The target is a tail assembly chaperone E/41/14-like protein from Blastomonas, possibly a single domain of it: MAAQTIHRLKHPVALQFRQSDGSIRDESITELKLRRPAARDLRLVDSYGSQMVGMMIALIAALSGQEIEVIEKLDAEDFGDLSDVVSDFLPDGPKTGATG

The starting design is an 81-residue minibinder: SADALNRSIARLERIARRFLRTGELPAILRRYIRPKELNGRRYLQLRDADGELVNFRPNDFVEYTRRHPRDPYAEILRLLQ

This is the structural model for those sequences.
Amino acid sequence: MAAQTIHRLKHPVALQFRQSDGSIRDESITELKLRRPAARDLRLVDSYGSQMVGMMIALIAALSGQEIEVIEKLDAEDFGDLSDVVSDFLPDGPKTGATG
Amino acid sequence: SADALNRSIARLERIARRFLRTGELPAILRRYIRPKELNGRRYLQLRDADGELVNFRPNDFVEYTRRHPRDPYAEILRLLQ
């Protein structure tokens, strides 16, 4: 019953590592592990109002433990897939007026 | 002093070894160092003086600070004295 969802990226993101000699090498983020949200994470939904993309970036960052700067580098396809995963975590909120 | 620096680096080595084994960092360091994991391997994330993210494998961080004790990360060594 792990409370994590593992999402494999279709388009890996490069993460830069400084080596002992000061040089930079890349390692690829090939997957993100998303924990289930706590109540404090859900406050992000309220904080963003109509800024849906910004909200999802912040939620994915909080749930994956990656910084916003890293999530902003995601390919749009992977971002969309992760947004779908995160949407399944969200409670049915006050979505009044939503229609097909 | 050189002795204080050597003791701080030795303490950092022990912290890095424990982090590799357990994923835990001392609370005093977590203000400056974010413990992270990528592809099943643990790493350390800091911000430099310009606010940019800097990532290290733990052993690389220890050796880097040994080689550059006056670099922007030297404040962490003072916390370990």

The site lies mostly on the target's strands and adjoining loops. Target Leu15, Phe17 and Ile29 form a hydrophobic patch, met by binder Leu38, Tyr43, Asn55 and Arg57. The target segment from Arg18 to Gly22 lies against the binder's third strand and third helix, while the acidic target residues Glu67 and Glu69 face binder Arg34, Lys36 and Arg47.

All structures and effects on binding described here are predictions, which may be mistaken. Each candidate is made from, and compared with, the best design so far, called the parent.

The first candidate, R57F+T65V, ranks higher than the starting design. Binder Arg57, in a loop, rests on target Phe17 and forms a salt bridge with target Glu27, but it also lies near the positive charge of target Arg25. Phenylalanine keeps contact with Phe17 and Glu27 while removing that likely repulsion. Binder Leu38 now reaches Phe17 too, and binder Asn39 gains a hydrogen bond to the backbone of target Thr30. Position 65, in the third helix, makes no lasting contact in either form, so Phe57 is the likelier cause, although this pair cannot establish it. Both substitutions are carried forward.

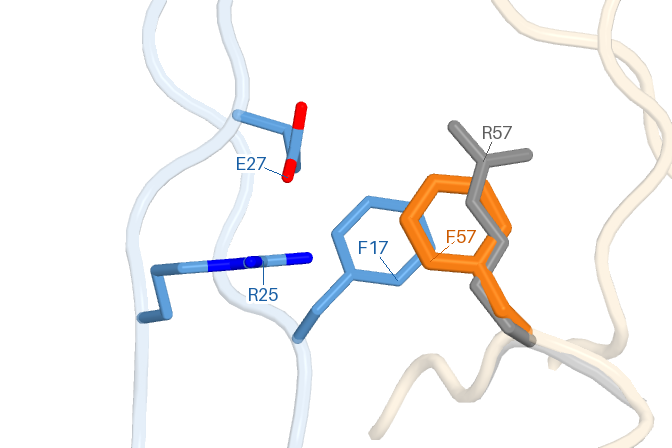
R57F beside target Phe17, Arg25 and Glu27, with the old side chain in gray, the new one in orange and target residues in blue. In every panel, a dashed line is a polar contact in that particular model; the discussion ignores those that don't recur across predictions.

With Q45W+F57M+E63H, predicted affinity decreases sharply. Binder Trp45, on the second strand, leans on target Glu67, and binder His63 touches target Ser20 as the glutamate does. Binder Met57 keeps target Phe17 but loses Glu27, and the hydrogen bonds from binder Asn39 to target Thr30 disappear. A flexible methionine may replace a flat ring poorly, but any of the three substitutions could contribute. The parent stays.

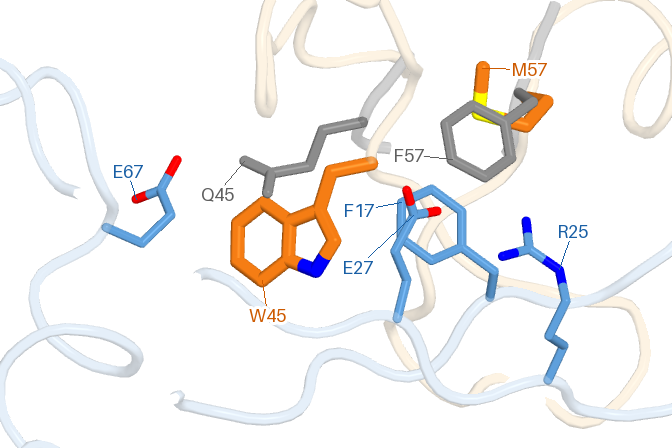
F57M and Q45W with target Phe17, Arg25, Glu27 and Glu67.

R21E+Y64F ranks about level with the parent and is not kept. Position 21 sits in the binder's first helix, away from the target. In the third helix, Phe64 covers target Arg18, Ser20 and Gly22 just as tyrosine does, which suggests that the ring makes the contact and the hydroxyl is dispensable.

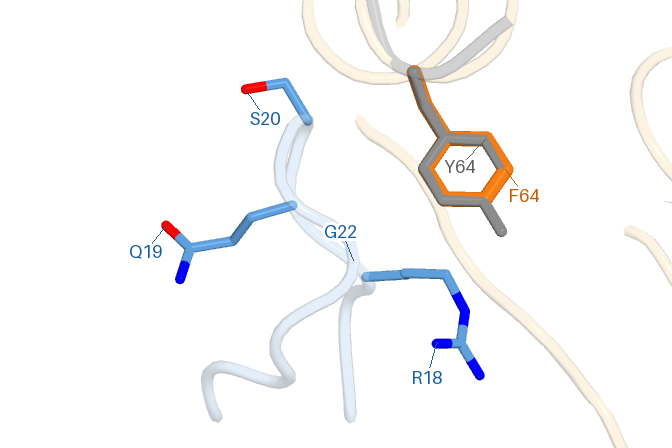
Y64F with target Arg18, Gln19, Ser20 and Gly22.

The candidate N55D+H68N ranks lower. Binder Asn55, on the third strand, hydrogen-bonds to the backbone of target Gln16. Aspartate loses this bond and the contact with target Leu15, although the main-chain pairing with target Arg18 survives. It lacks the amide's hydrogen bond donor and puts a charge beside target Phe17, both plausible costs. The loop substitution H68N also removes a faint contact with target Ser20 and Asp21, so the effects cannot be separated.

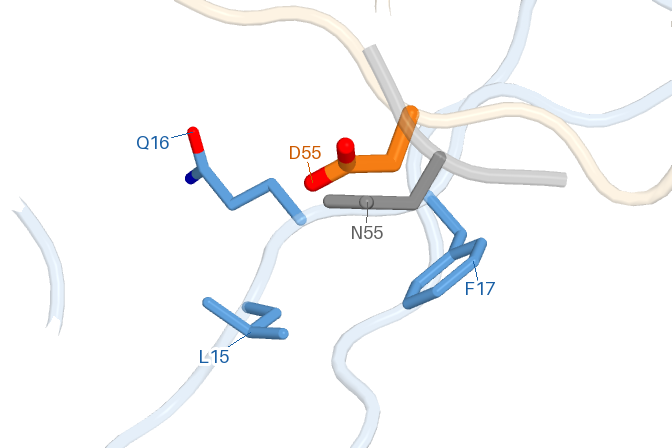
N55D with target Leu15, Gln16 and Phe17.

Predicted affinity decreases for N39L+Y64A. From its loop, binder Asn39 hydrogen-bonds to target Thr30 and to the backbone at target Ser28 and Thr30. Leucine is similar in size but has no polar group, and it only grazes Ser28. Binder Ala64, meanwhile, gives up the ring that covers target Arg18, Ser20 and Gly22. Either loss could account for the result.

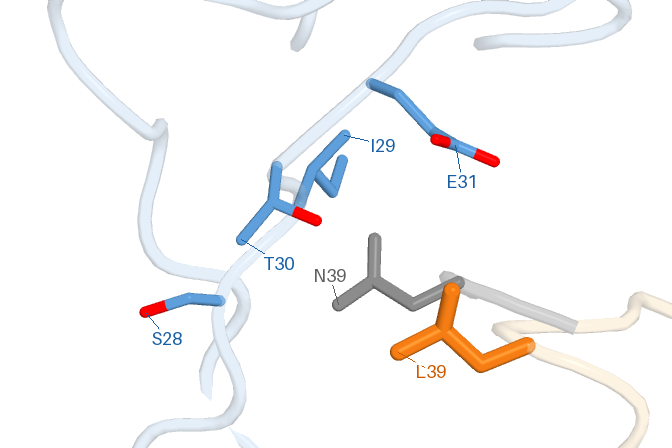
N39L with target Ser28, Ile29, Thr30 and Glu31.

N39Q+R47Q ranks worse than the parent. Binder Gln39 retains an amide, yet merely brushes the target from Ser28 to Glu31, probably because its extra methylene moves the amide out of position. On the binder's second strand, Gln47 loses the salt bridges that arginine makes with target Glu67 and Glu69. The share of each substitution is unknown.

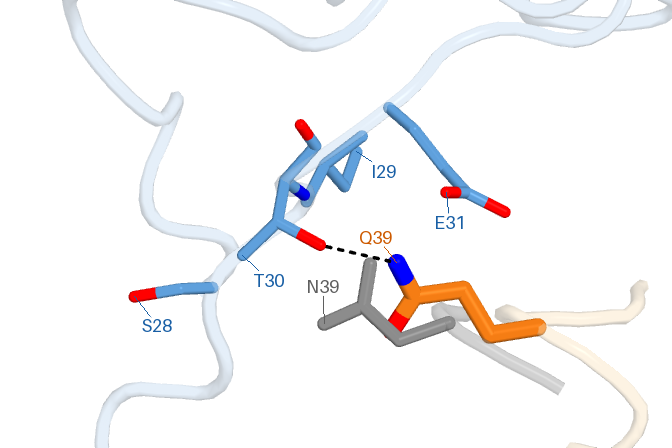
N39Q beside the target stretch from Ser28 to Glu31.

The single substitution I28A leaves the ranking essentially unchanged. This position in the binder's second helix has no persistent contact with the target as either isoleucine or alanine, so the interface has little to gain or lose. The parent keeps Ile28.

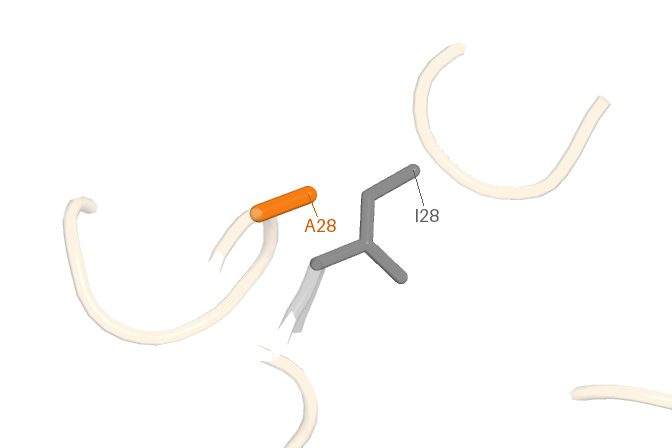
I28A, with no target residue near enough to be drawn.

K36R ranks lower. Binder Lys36, on the first strand, hydrogen-bonds to the backbone of target Gly65 and forms a salt bridge with target Glu67. Arginine makes the same interactions, so the contacts do not explain the decrease. Even a substitution that preserves charge and partners can carry a predicted cost.

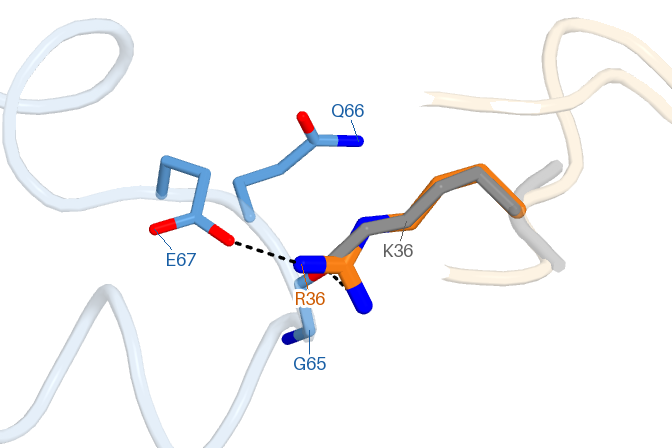
K36R with target Gly65, Gln66 and Glu67.

When R21E is made alone, predicted affinity holds about steady. Neither side chain engages the target, and the charge reversal is not adopted. Read alongside R21E+Y64F, this result implies that Y64F is also close to neutral in this parent.

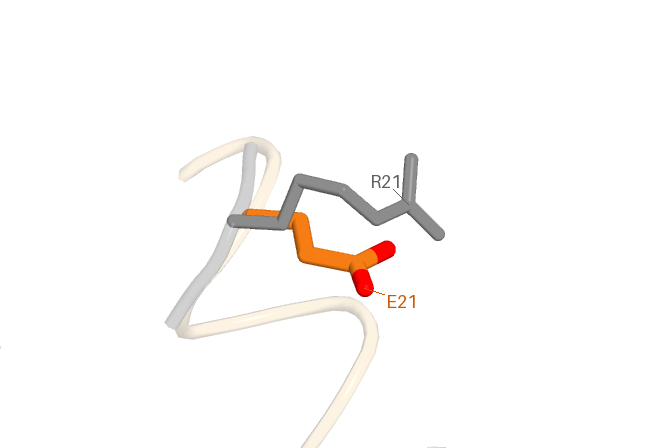
R21E, with no target residue within drawing range.

N39Q+L53F ranks worse. Binder Gln39 finds the backbone of target Glu31 but gives up the asparagine's bonds to target Ser28 and Thr30. On the third strand, binder Phe53 loses the contact that leucine has with target Glu67. The salt bridge from binder Glu37 to target Lys33 also goes. Every replacement of Asn39 has accompanied a decrease, which points to a preference for the short amide, though each has come with a second substitution.

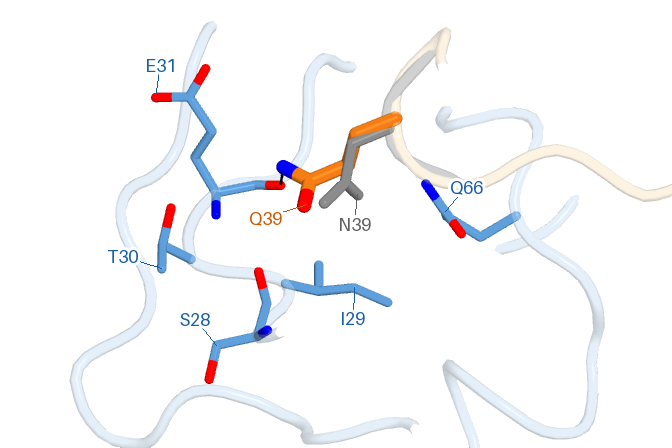
N39Q with target Ser28 to Glu31 and Gln66, the old binder superimposed on the new pose.

E63K makes little difference to the ranking. Binder Lys63 lies against target Ser20 as glutamate does, and binder Arg67 gains a hydrogen bond to the same serine. An uncharged partner plausibly has little preference between the two charges. The parent is retained.

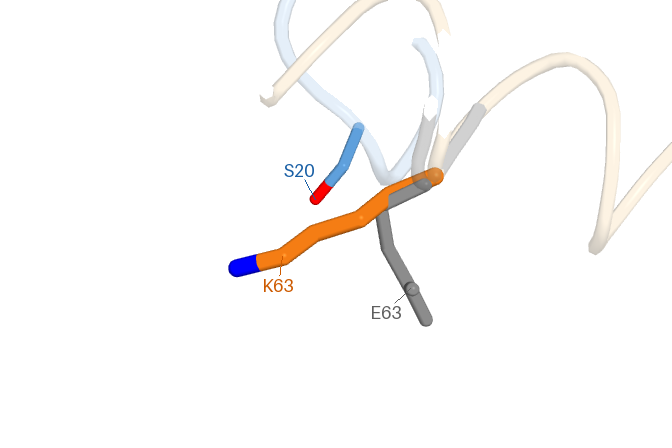
E63K with target Ser20.

For K36R+F57R, predicted affinity decreases. Binder Arg36 again preserves the bonds to target Gly65 and Glu67. Binder Arg57 touches target Phe17 and recovers its salt bridge with target Glu27, while binder Asn39 loses its bond to the backbone of target Thr30. Because K36R ranks lower by itself, this candidate says little about position 57.

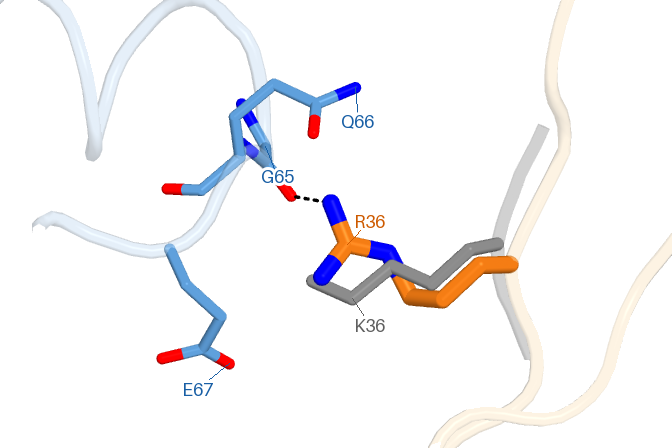
K36R beside target Gly65, Gln66 and Glu67.

The candidate R34K+R47N+Y64F ranks higher. On the first strand, binder Lys34 only skims target Glu67, where arginine forms a salt bridge, and binder Asn47 gives up the bridges to target Glu67 and Glu69. Binder Phe64 keeps the tyrosine's contacts, and binder Val54 gains one with target Arg18. These changes do not readily explain the improvement. The earlier neutrality of Y64F hints at position 34 or 47, but neither is isolated. The arginine bridges are evidently dispensable here, perhaps because exposed ion pairs must compete with water. All three substitutions enter the new parent.

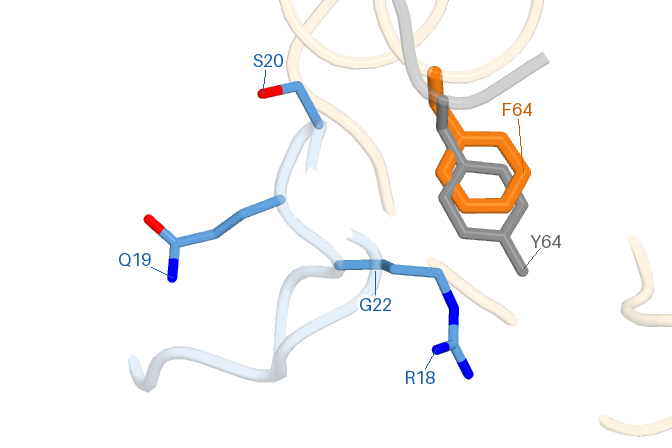
Y64F beside target Arg18, Gln19, Ser20 and Gly22.

K34R+F57S ranks far lower. Binder Arg34 restores the salt bridge with target Glu67, but binder Ser57 scarcely reaches target Phe17 and no longer meets Glu27. Binder Asn39 also loses part of its hold on target Thr30. Uncovering the hydrophobic Phe17 seems the likelier cause, although the return of Arg34 may add to it.

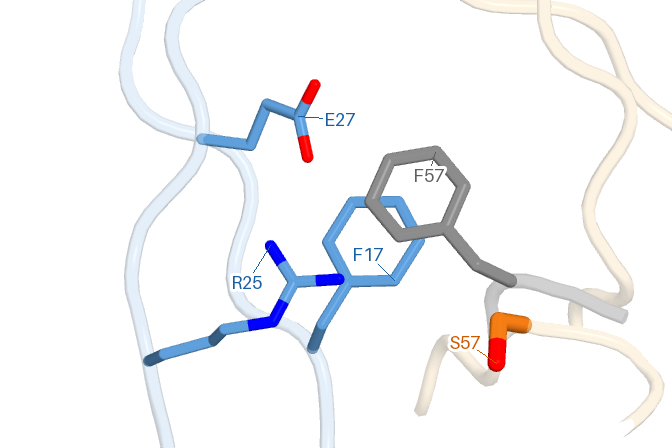
F57S with target Phe17, Arg25 and Glu27.

F57R on its own produces a large decrease in predicted affinity. Binder Arg57 still touches target Phe17 and pairs with target Glu27. However, binder Asn39 loses its bonds to the backbone of target Ser28 and Thr30, and binder Glu37 loses a backbone hydrogen bond with target Gln66. This candidate isolates position 57 and shows that phenylalanine is favored over a residue able to form a salt bridge. The ring probably suits Phe17 better and helps seat the binder so that hydrogen bonds can form elsewhere.

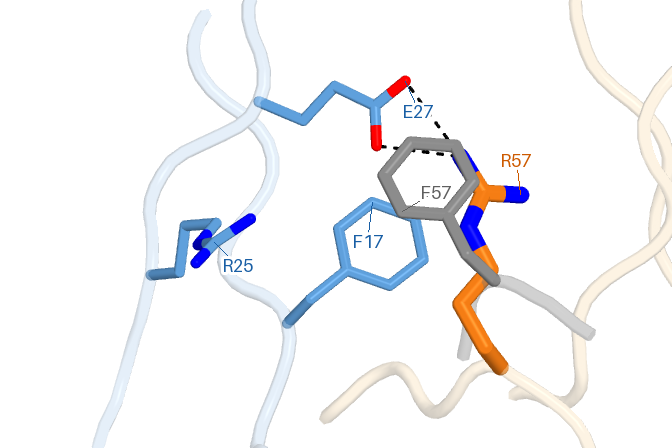
F57R with target Phe17, Arg25 and Glu27.

With L44F, the ranking stays about where it is. Although position 44 adjoins binder Tyr43 on the second strand, neighboring strand residues point in opposite directions, and neither leucine nor phenylalanine settles against the target. The parent keeps Leu44.

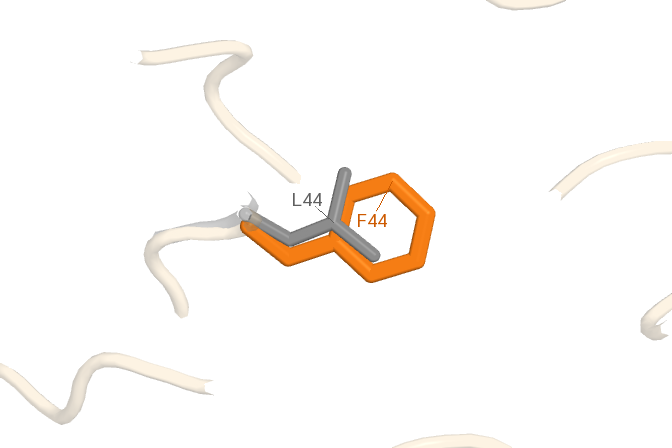
L44F, with no target residue close enough to appear.

Y43I ranks better than the parent. Binder Tyr43 touches target Leu15 and Phe17 and hydrogen-bonds to target Gln66, whereas isoleucine keeps only Phe17. In exchange, binder Asn55 gains a main-chain hydrogen bond with target Gln16, and binder Lys34 and Lys36 settle against target Glu67. The smaller, β-branched side chain is well suited to a strand and may let the two backbones pair more closely. Ile43 is carried forward.

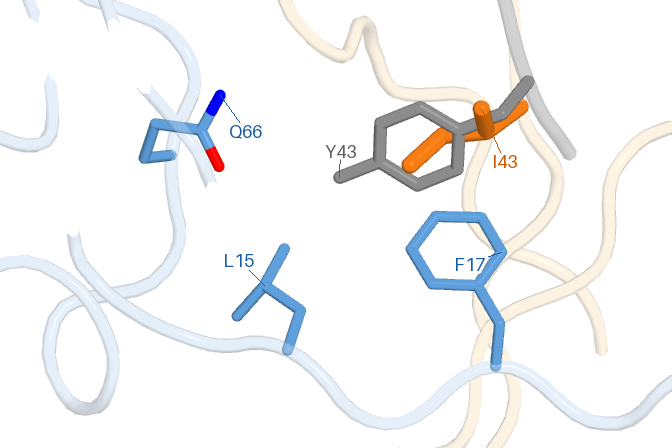
Y43I with target Leu15, Phe17 and Gln66.

E37Q+L38T ranks far worse. Both positions are on the binder's first strand. Neutral Gln37 loses the salt bridge with target Lys33 and the backbone hydrogen bond with target Gln66. Thr38 leaves target Phe17 and Ile29, instead touching target Leu15 and bonding to Gln66. Binder Lys34 also loses target Glu67, and binder Lys36 its bond to target Gly65. Removing a charge pair and a hydrophobic contact together appears to unseat the strand, though neither substitution can be singled out.

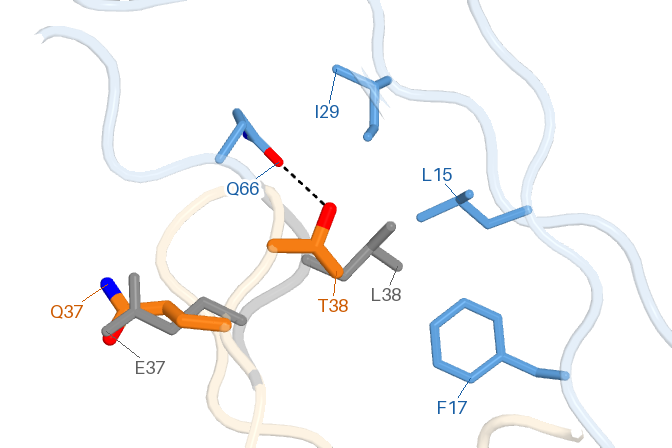
L38T and E37Q with target Leu15, Phe17, Ile29 and Gln66, the old binder superimposed on the new pose.

The best design overall carries R34K+Y43I+R47N+R57F+Y64F+T65V. It ranks far higher than the starting design, and its interface is predicted with confidence.

Its sequence is: SADALNRSIARLERIARRFLRTGELPAILRRYIKPKELNGRRILQLNDADGELVNFFPNDFVEFVRRHPRDPYAEILRLLQ

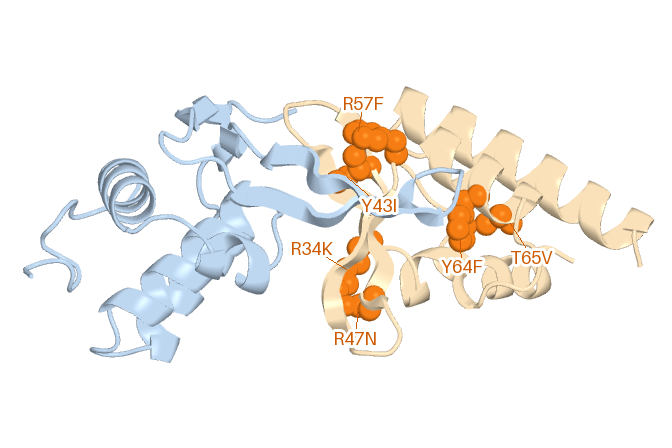
The final complex, with the target in pale blue, the binder in pale orange and the side chains that differ from the start as orange spheres.

The predictions favor a binder that surrounds target Phe17 with hydrophobic side chains: phenylalanine at 57, a compact isoleucine at 43 and leucine at 38. Single substitutions support the first two choices, while the evidence for Leu38 comes from a pair. Around this center, the favored designs hydrogen-bond to the target's backbone through short, neutral amides, with binder Asn39 at target Ser28, Thr30 and Glu31, and binder Asn55 at target Gln16. The main chain of Asn55 also pairs with target Gln16 and Arg18. An aromatic ring at binder position 64 covers target Arg18, Ser20 and Gly22 and needs no hydroxyl.

Charge is favored selectively. Binder Lys34 and Lys36 pair with target Glu67 in the final model, and binder Glu37 with target Lys33, but position 47 can do without its salt bridges and position 63 accepts either charge. The clearest things to avoid in the binder are arginine at 57 or 36. On the weaker evidence of combined substitutions, the predictions also disfavor serine or methionine at 57, leucine or glutamine at 39, aspartate at 55, alanine at 64, and the joint loss of the acid at 37 and the hydrophobic side chain at 38.